# Mutating a nanobody against a head-tail adaptor protein

Target, a head-tail adaptor protein: MRGIGGNAVADIQVKSITRNEIGEQEVTWISEDTLTGWLDLSGGDSKYTTYNAKVQESTHMFVADYKQLSDMIKAENSRMVVNGQVYDIMLIDDPMGMHEQLEIYLKYTGGQ

Starting nanobody (VHH): EVQLVESGGGVVQPGGSLRLSCAASGFTSSFALMYWYRQAAGIERELIATILSDRFIRMVDSVKGRFTISRDNSENTMYLQMNSLRAEDTGLYYCARRDFGEDLKYYWGQGTLVTVSS

This is the structural model for those sequences.
Amino acid sequence: MRGIGGNAVADIQVKSITRNEIGEQEVTWISEDTLTGWLDLSGGDSKYTTYNAKVQESTHMFVADYKQLSDMIKAENSRMVVNGQVYDIMLIDDPMGMHEQLEIYLKYTGGQ
Amino acid sequence: EVQLVESGGGVVQPGGSLRLSCAASGFTSSFALMYWYRQAAGIERELIATILSDRFIRMVDSVKGRFTISRDNSENTMYLQMNSLRAEDTGLYYCARRDFGEDLKYYWGQGTLVTVSS
């Protein structure tokens, strides 16, 4: 089955923490995968209250065809870059575990 | 209680049209992803459409241009307009809704049968 296509390409990056020769921590972001999909605002123009804190904190959603992601990619250690903008990944969901579609909840913080 | 009820299925000839409805009740928020799935005999259930709003609509390639998904939050109802139906569209059509509560539950309707045959 052909998928839903997309209006954007997302680069999934995983945080890597190393130390240099003088013991200082260096944080780098390593590109681990890409997804083609649709980026849109979470909740549209309305403000909603939900019980799930990570969904409530999200500002955007990225929806893509299912792709098995590396075990290295976790919401808590990963970010997504779409159209040059950096988003924190709040939740990665595979609805019903059916492997049809990924629904990724994002928080835009202006790169901070 | 939370409930999803599909309706509008039936028997139609190739090239015909049907409009499916999914009425939702018991939900306290209009913010939810809603979905249409279909299942043909002997095949696993497949996702065909996703909707959040009138601007967040995703359809799989096999139904693009033939099916249109829409949502009426004032009636708490989702629709699937199916045009130019083909034999391969035959199957049981389910609506589903994502609950964004603490346990992130999925809710399913019972399905409505669409049969496309000459």
């Amino acid at each position: 089955m052909r998928g839903i296509g997309g209006n954007a390409v997302a680069d999934i990056q995983v945080k890597s923490i190393t130390r240099n020769e003088i013991g200082e921590q260096e944080v780098t972001w390593i590109s681990e995968d890409t997804l083609t999909g649709w980026l849109d605002l979470s909740g549209g123009d309305s403000k909603y209250t939900t019980y799930n804190a990570k969904v409530q904190e999200s500002t955007h959603m990225f929806v893509a065809d299912y792709k098995q992601l590396s075990d290295m990619i976790k919401a808590e250690n990963s970010r997504m870059v779409v159209n040059g903008q950096v988003y924190d990944i709040m939740l990665i969901d595979d609805p019903m575990g059916m492997h049809e579609q990924l629904e990724i909840y994002l928080k835009y913080t202006g790169g901070q | 209680e939370v409930q999803l009820v599909e309706s509008g299925g039936g028997v139609v000839q190739p090239g015909g049209s049907l409009r499916l409805s999914c009425a939702a009740s018991g939900f306290t928020s209009s913010f939810a992803l809603m979905y249409w799935y279909r299942q043909a005999a002997g095949i696993e259930r497949e996702l065909i459409a996703t909707i959040l709003s009138d601007r967040f609509i995703r359809m799989v390639d096999s139904v693009k241009g033939r099916f249109t998904i829409s949502r009426d939050n004032s009636e708490n109802t989702m629709y699937l307009q199916m045009n130019s139906l083909r034999a391969e569209d035959t199957g049981l059509y389910y609506c589903a809704r994502r609950d964004f509560g603490e346990d992130l539950k999925y809710y399913w309707g019972q399905g409505t049968l669409v049969t496309v045959s000459s």

The target site centres on strands that mix hydrophobic residues (W38, M61, V63, Y105) with acidic ones (D40, D93, E103). Target loops add Y48 to N52 and a nonpolar patch of P95, M96 and M98, while a helix supplies V55.

All structures and binding changes here are computed predictions, not measurements. Each variant is compared with the parent, the best design so far. Target residues are labelled as such, and all others belong to the binder. Numbering is sequential along each chain and follows no antibody scheme.

## F to Y at position 31

Problem: F31 in CDR1 rests against target S42, G43, Y48 and T50. Does Y strengthen the predicted hold on the target?

Solution: No, predicted binding stays roughly where it was, and the parent stays. Y31 gains a hydrogen bond to the backbone of target S42 but leaves target T50, apparently an even trade.

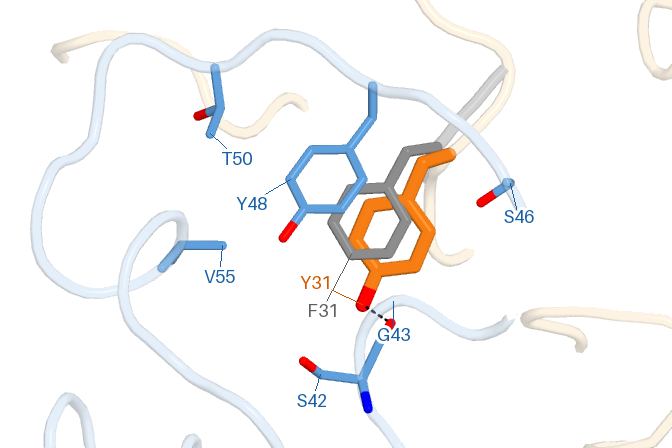
F to Y at position 31, with the old side chain gray, the new one orange, and target S42, G43, Y48 and T50 blue. Here and below, any dashes link polar atoms that lie close in one sampled model; the text goes by what most predictions agree on, which may be fewer bonds.

## F to E at position 56

Problem: F56 in CDR2 covers target D40, M61 and V63. What is the net effect of E on modelled binding?

Solution: Essentially none, so the mutation is dropped. E56 has no stable contact, but the binder shifts and L52 and S53 reach target D40, which may compensate.

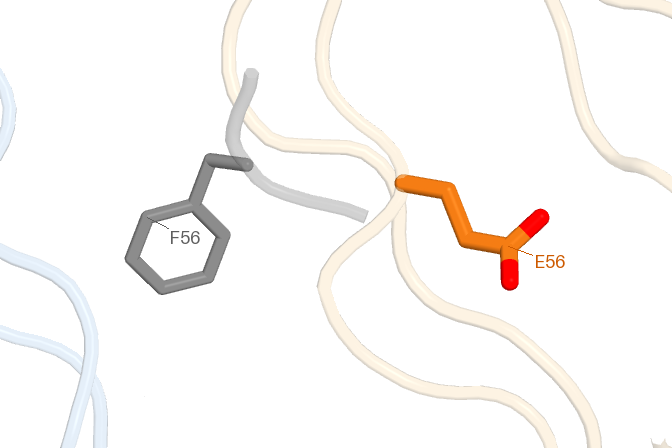
F to E at position 56, with the old binder overlaid on the new pose.

## Y to R at position 35, R to Y at position 98

Problem: Y35 in CDR1 hydrogen-bonds to target E103, and R98 in CDR3 forms a salt bridge with target D93. Does swapping them cost any binding?

Solution: Yes, predicted binding falls, and the parent stays. No reliable pose emerges. The two acids may need their particular partners, though neither mutation is tested alone.

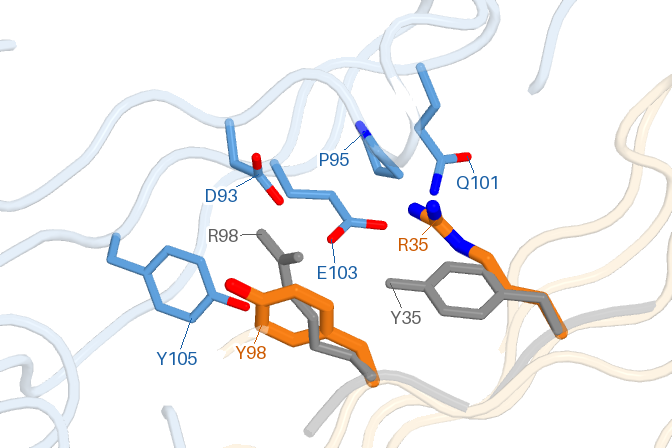
Y to R at position 35 and R to Y at position 98, overlaid on the parent's pose near target D93 and E103.

## F to N at position 31, R to M at position 58

Problem: F31 touches target S42, G43, Y48 and T50, while R58 in CDR2 leans on target W38. Do N and M improve binding?

Solution: No, predicted binding is on a par, and neither is kept. N31 has no lasting contact, while M58 meets target I4, W38 and V63. A loss and a gain may cancel.

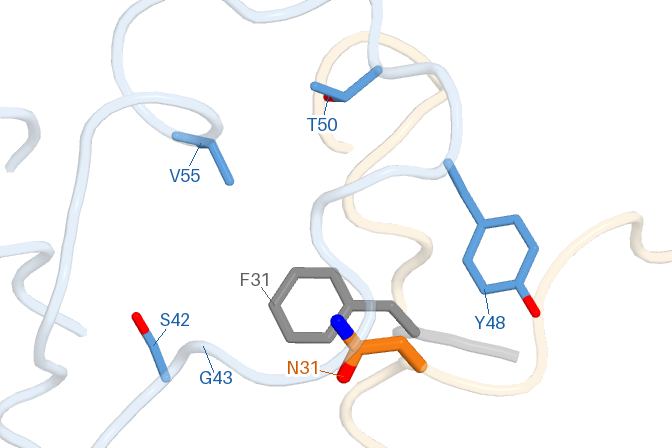
F to N at position 31, beside target S42, Y48 and T50.

## F to V at position 56

Problem: The F56 ring lies over target D40, M61 and V63. Should the smaller V bind worse?

Solution: No, it is expected to bind about the same, and the parent stays. V56 loses these contacts, but I57 settles against target W38 and V63, perhaps filling in.

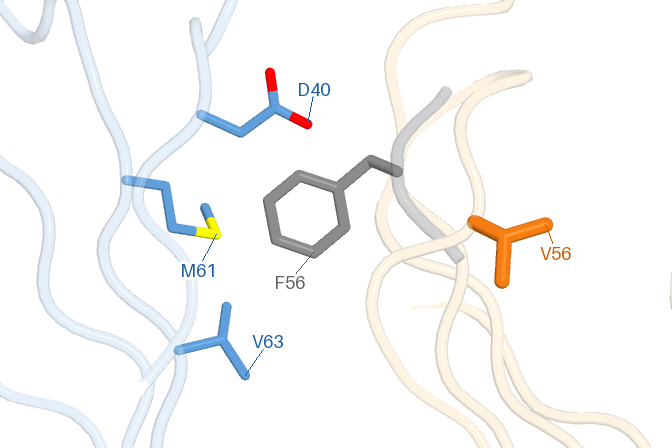
F to V at position 56, beside target D40, M61 and V63.

## R to G at position 55, M to Y at position 59

Problem: In CDR2, R55 forms a salt bridge with target D45, and M59 grazes target G3 and I4. Do G and Y strengthen the hold?

Solution: No, predicted binding gets weaker, and both are dropped. There is no dependable pose to inspect. Lost charge pairing, a looser loop or the bulk of Y59 could each contribute.

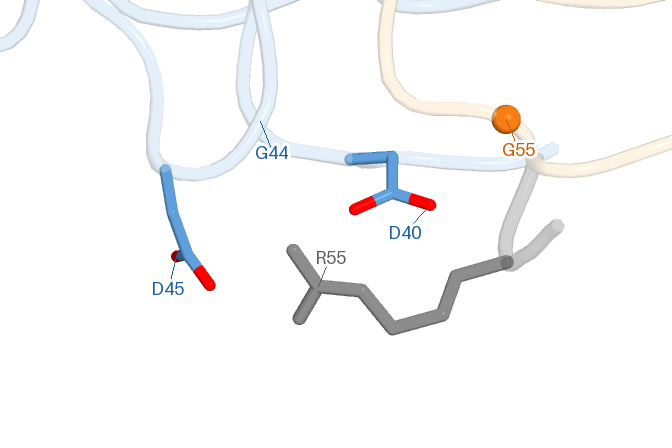
R to G at position 55, overlaid on the parent's pose near target D40 and D45.

## Y to D at position 106

Problem: Y106 in CDR3 lies against target P95 and M96. What is the net effect of D?

Solution: A large gain in predicted binding, and this variant becomes the parent. D106 still touches target M96, which Y35 now reaches too. F31 gains target V55, and F100 makes a backbone hydrogen bond with target Y51. Removing the bulky ring may let the loops seat better.

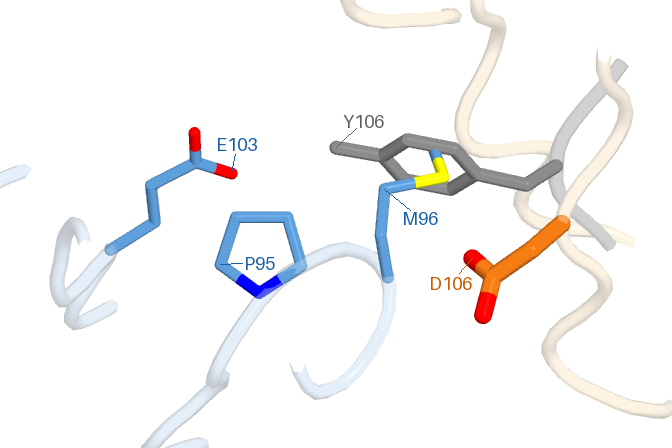
Y to D at position 106, beside target P95, M96 and E103.

## T to E at position 50, R to Q at position 55

Problem: In CDR2, binder T50 hydrogen-bonds to target Q101, while R55 now only brushes target D45. Do E and Q cost anything?

Solution: Yes, modelled binding weakens, so the parent stays. E50 gives up that bond and sits near target E103, and Q55 has no stable partner. Repulsion between the acids is a plausible cause, though the pair does not isolate it.

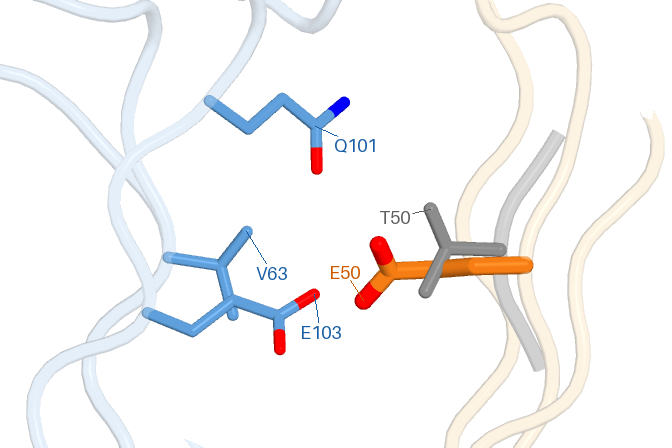
T to E at position 50, beside target V63, Q101 and E103.

## K to A at position 105

Problem: K105 in CDR3 makes no lasting target contact. Does the A version bind better?

Solution: No, predicted binding is on a par, and K stays. A105 also lacks a partner, which probably explains the indifference.

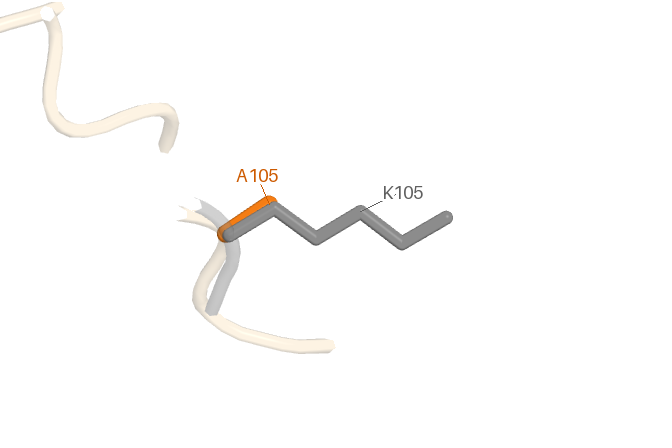
K to A at position 105, with no target residue close enough to draw.

## F to T at position 100, G to H at position 101

Problem: In CDR3, F100 presses on target V55 and Y105 while its backbone bonds to target T50 and Y51. G101 skims target Y51 and N52. Should T and H bind worse?

Solution: Yes, predicted binding is far worse, and both are dropped. T100 keeps target T50 and V55 but loses target Y105 and the bond to target Y51. H101 touches target Y51, seemingly too little to replace the lost ring and backbone pairing.

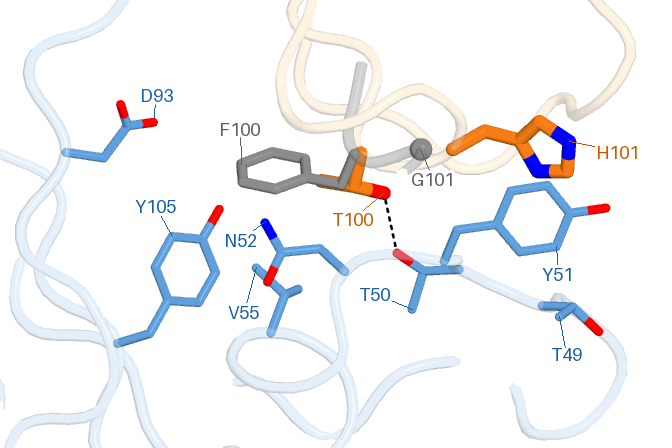
F to T at position 100 and G to H at position 101, beside target Y51, V55 and Y105.

## S to F at position 29, S to K at position 30

Problem: In CDR1, S29 grazes target T49, and S30 grazes target Y48 and T49. Do F and K strengthen the hold?

Solution: No, predicted binding gets much weaker, and the parent stays. Neither new residue holds a contact, and F31 loses target V55. Large side chains may fit poorly beside this target loop.

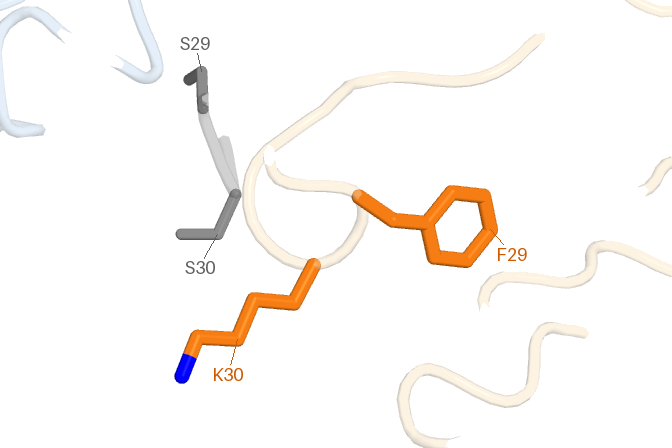
S to F at position 29 and S to K at position 30, with the old binder overlaid on the new pose.

## S to D at position 30, R to Y at position 58

Problem: S30 lightly touches target Y48 and T49. R58 now rests on target I4 and W38 and forms a salt bridge with target D40. What is the net effect of D and Y?

Solution: A net gain in predicted binding, giving a new parent. Y58 keeps target I4 and W38, adds target V63 and hydrogen-bonds to target D40, while D30 remains peripheral. A ring tipped with a hydroxyl seems suited to this hydrophobic patch with an acidic edge, although either mutation could contribute.

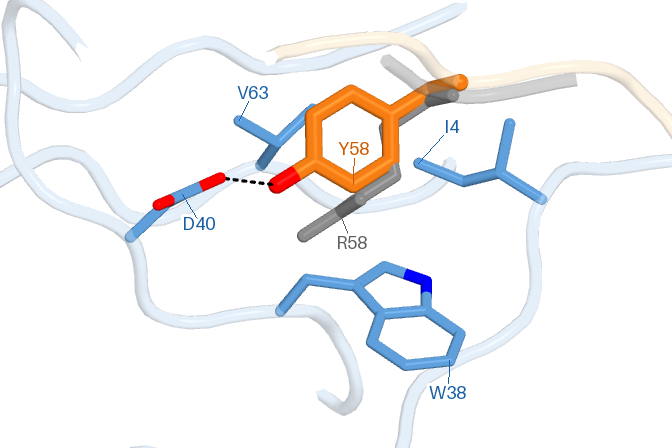
R to Y at position 58, beside target I4, W38, D40 and V63.

## L to Q at position 52, S to N at position 53

Problem: In CDR2, L52 contacts target G43 and Y48, and S53 just reaches target Y48. Do Q and N cost any binding?

Solution: No, modelled binding improves, and both are carried forward. Q52 hydrogen-bonds to the backbone of target L41 and touches target M61, while N53 lies against target Y48. F31 also gains a backbone bond with target T49. The amides may together suit a surface with exposed backbone.

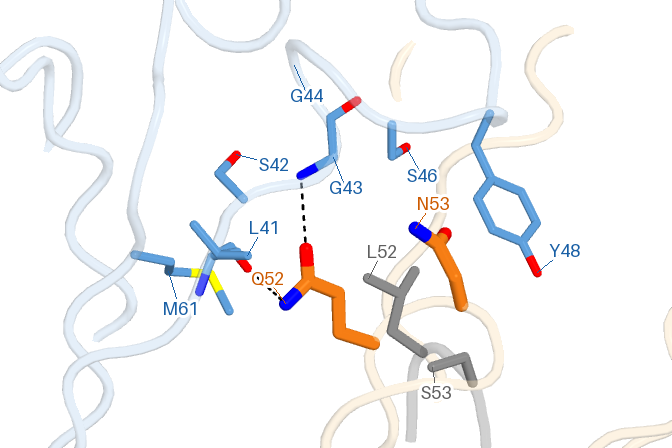
L to Q at position 52 and S to N at position 53, beside target L41, Y48 and M61.

## R to G at position 98, D to P at position 106

Problem: R98 pairs with target D93 and touches target P95. D106 now hydrogen-bonds to the backbone of target M96. Do G and P improve binding?

Solution: No, predicted binding declines sharply, and the parent stays. No trustworthy pose results. Glycine cannot form the salt bridge, and either mutation could distort CDR3.

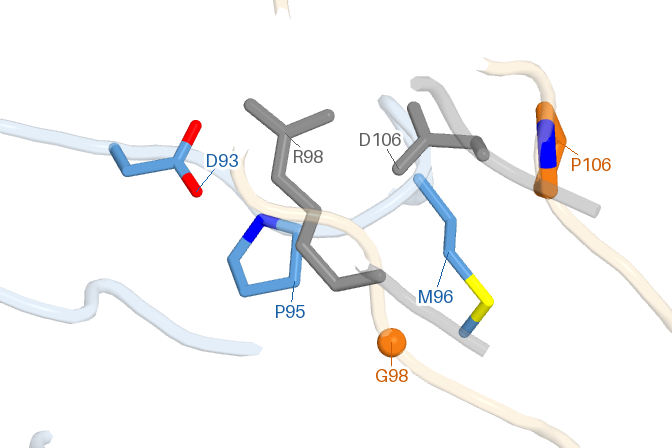
R to G at position 98 and D to P at position 106, beside target D93, P95 and M96.

## S to F at position 29, N to T at position 53

Problem: S29 now bonds to the backbone of target T49 and touches target Y51, while N53 meets target Y48. Should F and T bind worse?

Solution: Yes, the prediction is far worse, and both are dropped. Neither holds a contact, and D30 loses its grip on target Y48 and T49. Both variants containing F29 fare badly, suggesting that bulk is unwelcome there, though it is never tested alone.

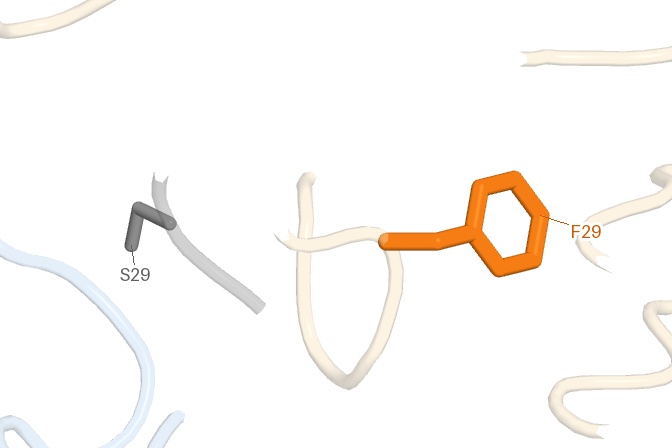
S to F at position 29, with the old binder overlaid on the new pose.

## F to E at position 31, A to R at position 96

Problem: F31 nestles among target G43, T50, V55 and Y105, and A96 in CDR3 touches target M96. Do E and R strengthen the hold?

Solution: No, predicted binding gets far weaker, and the parent stays. The pose is too uncertain to read, but placing charges at two largely nonpolar contacts is a likely problem.

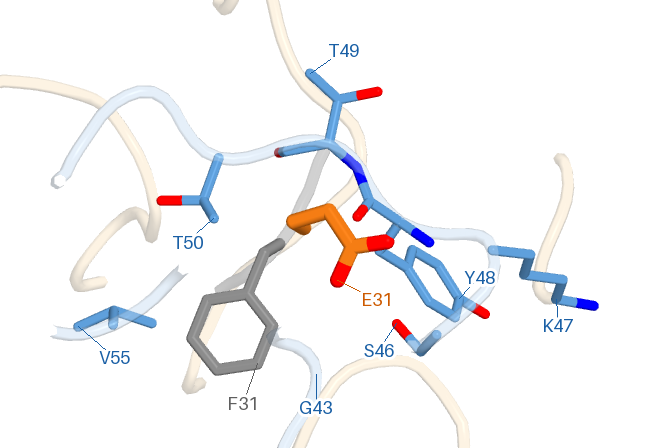
F to E at position 31, overlaid on the parent's pose near target G43, T50 and V55.

## D to S at position 30, D to E at position 106

Problem: D30 touches target Y48 and pairs backbones with target T49. D106 bonds to the backbone of target M96. What is the net effect of S and E?

Solution: No net effect is predicted, so neither is kept. S30 makes only glancing contact, while E106 reproduces the contacts of D106, suggesting that either acid serves.

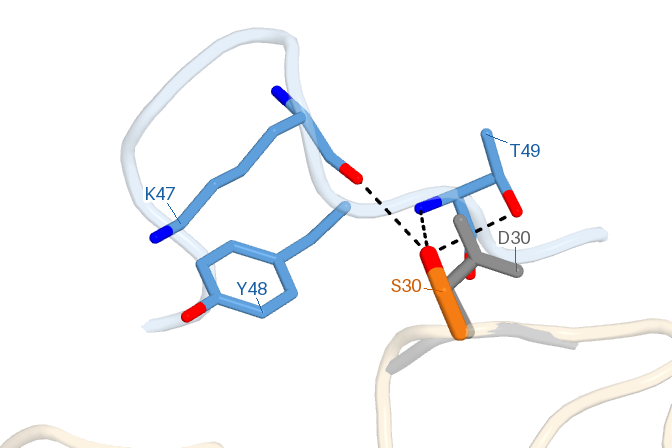
D to S at position 30, beside target K47, Y48 and T49.

## L to G at position 33, F to W at position 100

Problem: L33 in CDR1 rests on target E103, and F100 on target V55 and Y105. Do G and W cost anything?

Solution: Yes, much predicted binding is lost, and the parent stays. G33 has no stable contact. W100 keeps both ring contacts, but F31 loses target G43 and Y105, and Q52 its bond to target L41. A cavity at 33 or crowding at 100 may unsettle these neighbours.

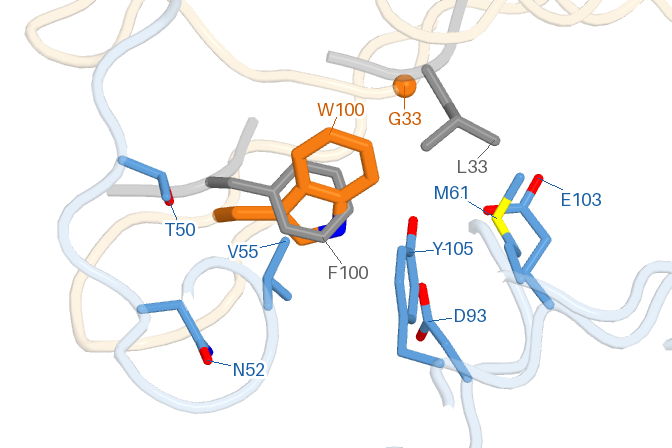
L to G at position 33 and F to W at position 100, beside target V55, E103 and Y105.

## D to Y at position 54, L to E at position 104

Problem: D54 in CDR2 hydrogen-bonds to target Y48, and L104 in CDR3 touches target N52 and L91. Do Y and E improve binding?

Solution: No, predicted binding is on a par, and the parent stays. Y54 only skims target Y48, and D30 and F31 lose their backbone bonds to target T49. E104 gains a hydrogen bond to target N52, perhaps offsetting this.

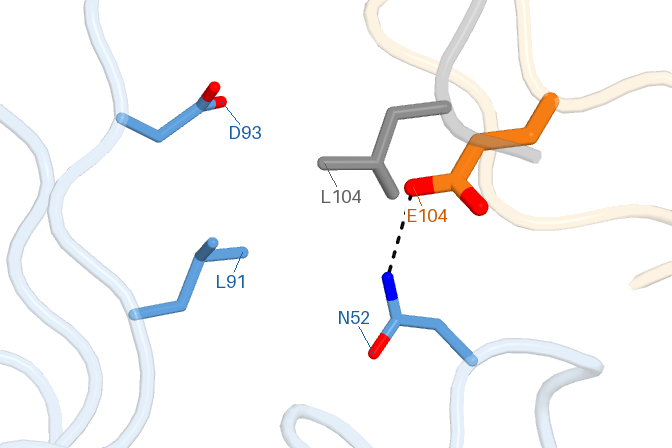
L to E at position 104, beside target N52, L91 and D93.

## The best design and what the target wants

The best design carries S to D at position 30, L to Q at 52, S to N at 53, R to Y at 58 and Y to D at 106. Its interface is confidently modelled, and its predicted binding is far better than that of the start.

Final sequence: EVQLVESGGGVVQPGGSLRLSCAASGFTSDFALMYWYRQAAGIERELIATIQNDRFIYMVDSVKGRFTISRDNSENTMYLQMNSLRAEDTGLYYCARRDFGEDLKDYWGQGTLVTVSS

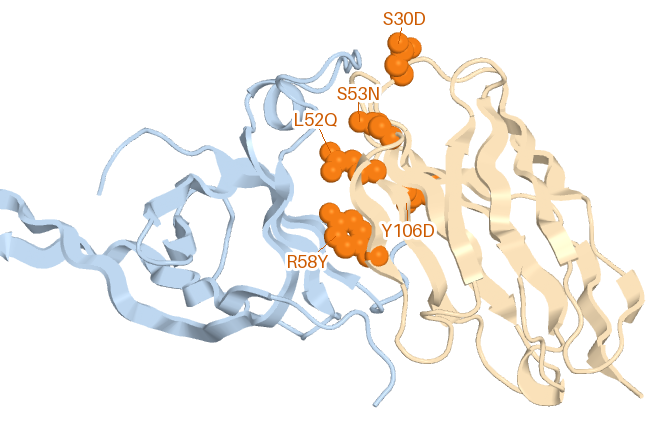
The final complex, with the target pale blue, the binder pale orange and side chains that differ from the start as orange spheres.

The predictions favor an acid over tyrosine at 106, beside target M96, the only gain traced to a single mutation. They also favor aromatic rings on the hydrophobic patches: F100 against target V55 and Y105, and Y58 against target I4, W38 and V63. Facing the target's polar strand residues, the favored design keeps R98 for target D93, L33 and Y35 for target E103, and a neutral T50 for target Q101. Along the target stretch from L41 to Y51, it uses a small S29, the F31 ring and the amides Q52 and N53.

Positions 56 and 105 appear tolerant. The predictions argue against bulk at 29, an acid at 50, charges at 31 and 96 together, and giving up L33, R98 or F100. Those cautions come from paired mutations, so the share of each position remains an inference.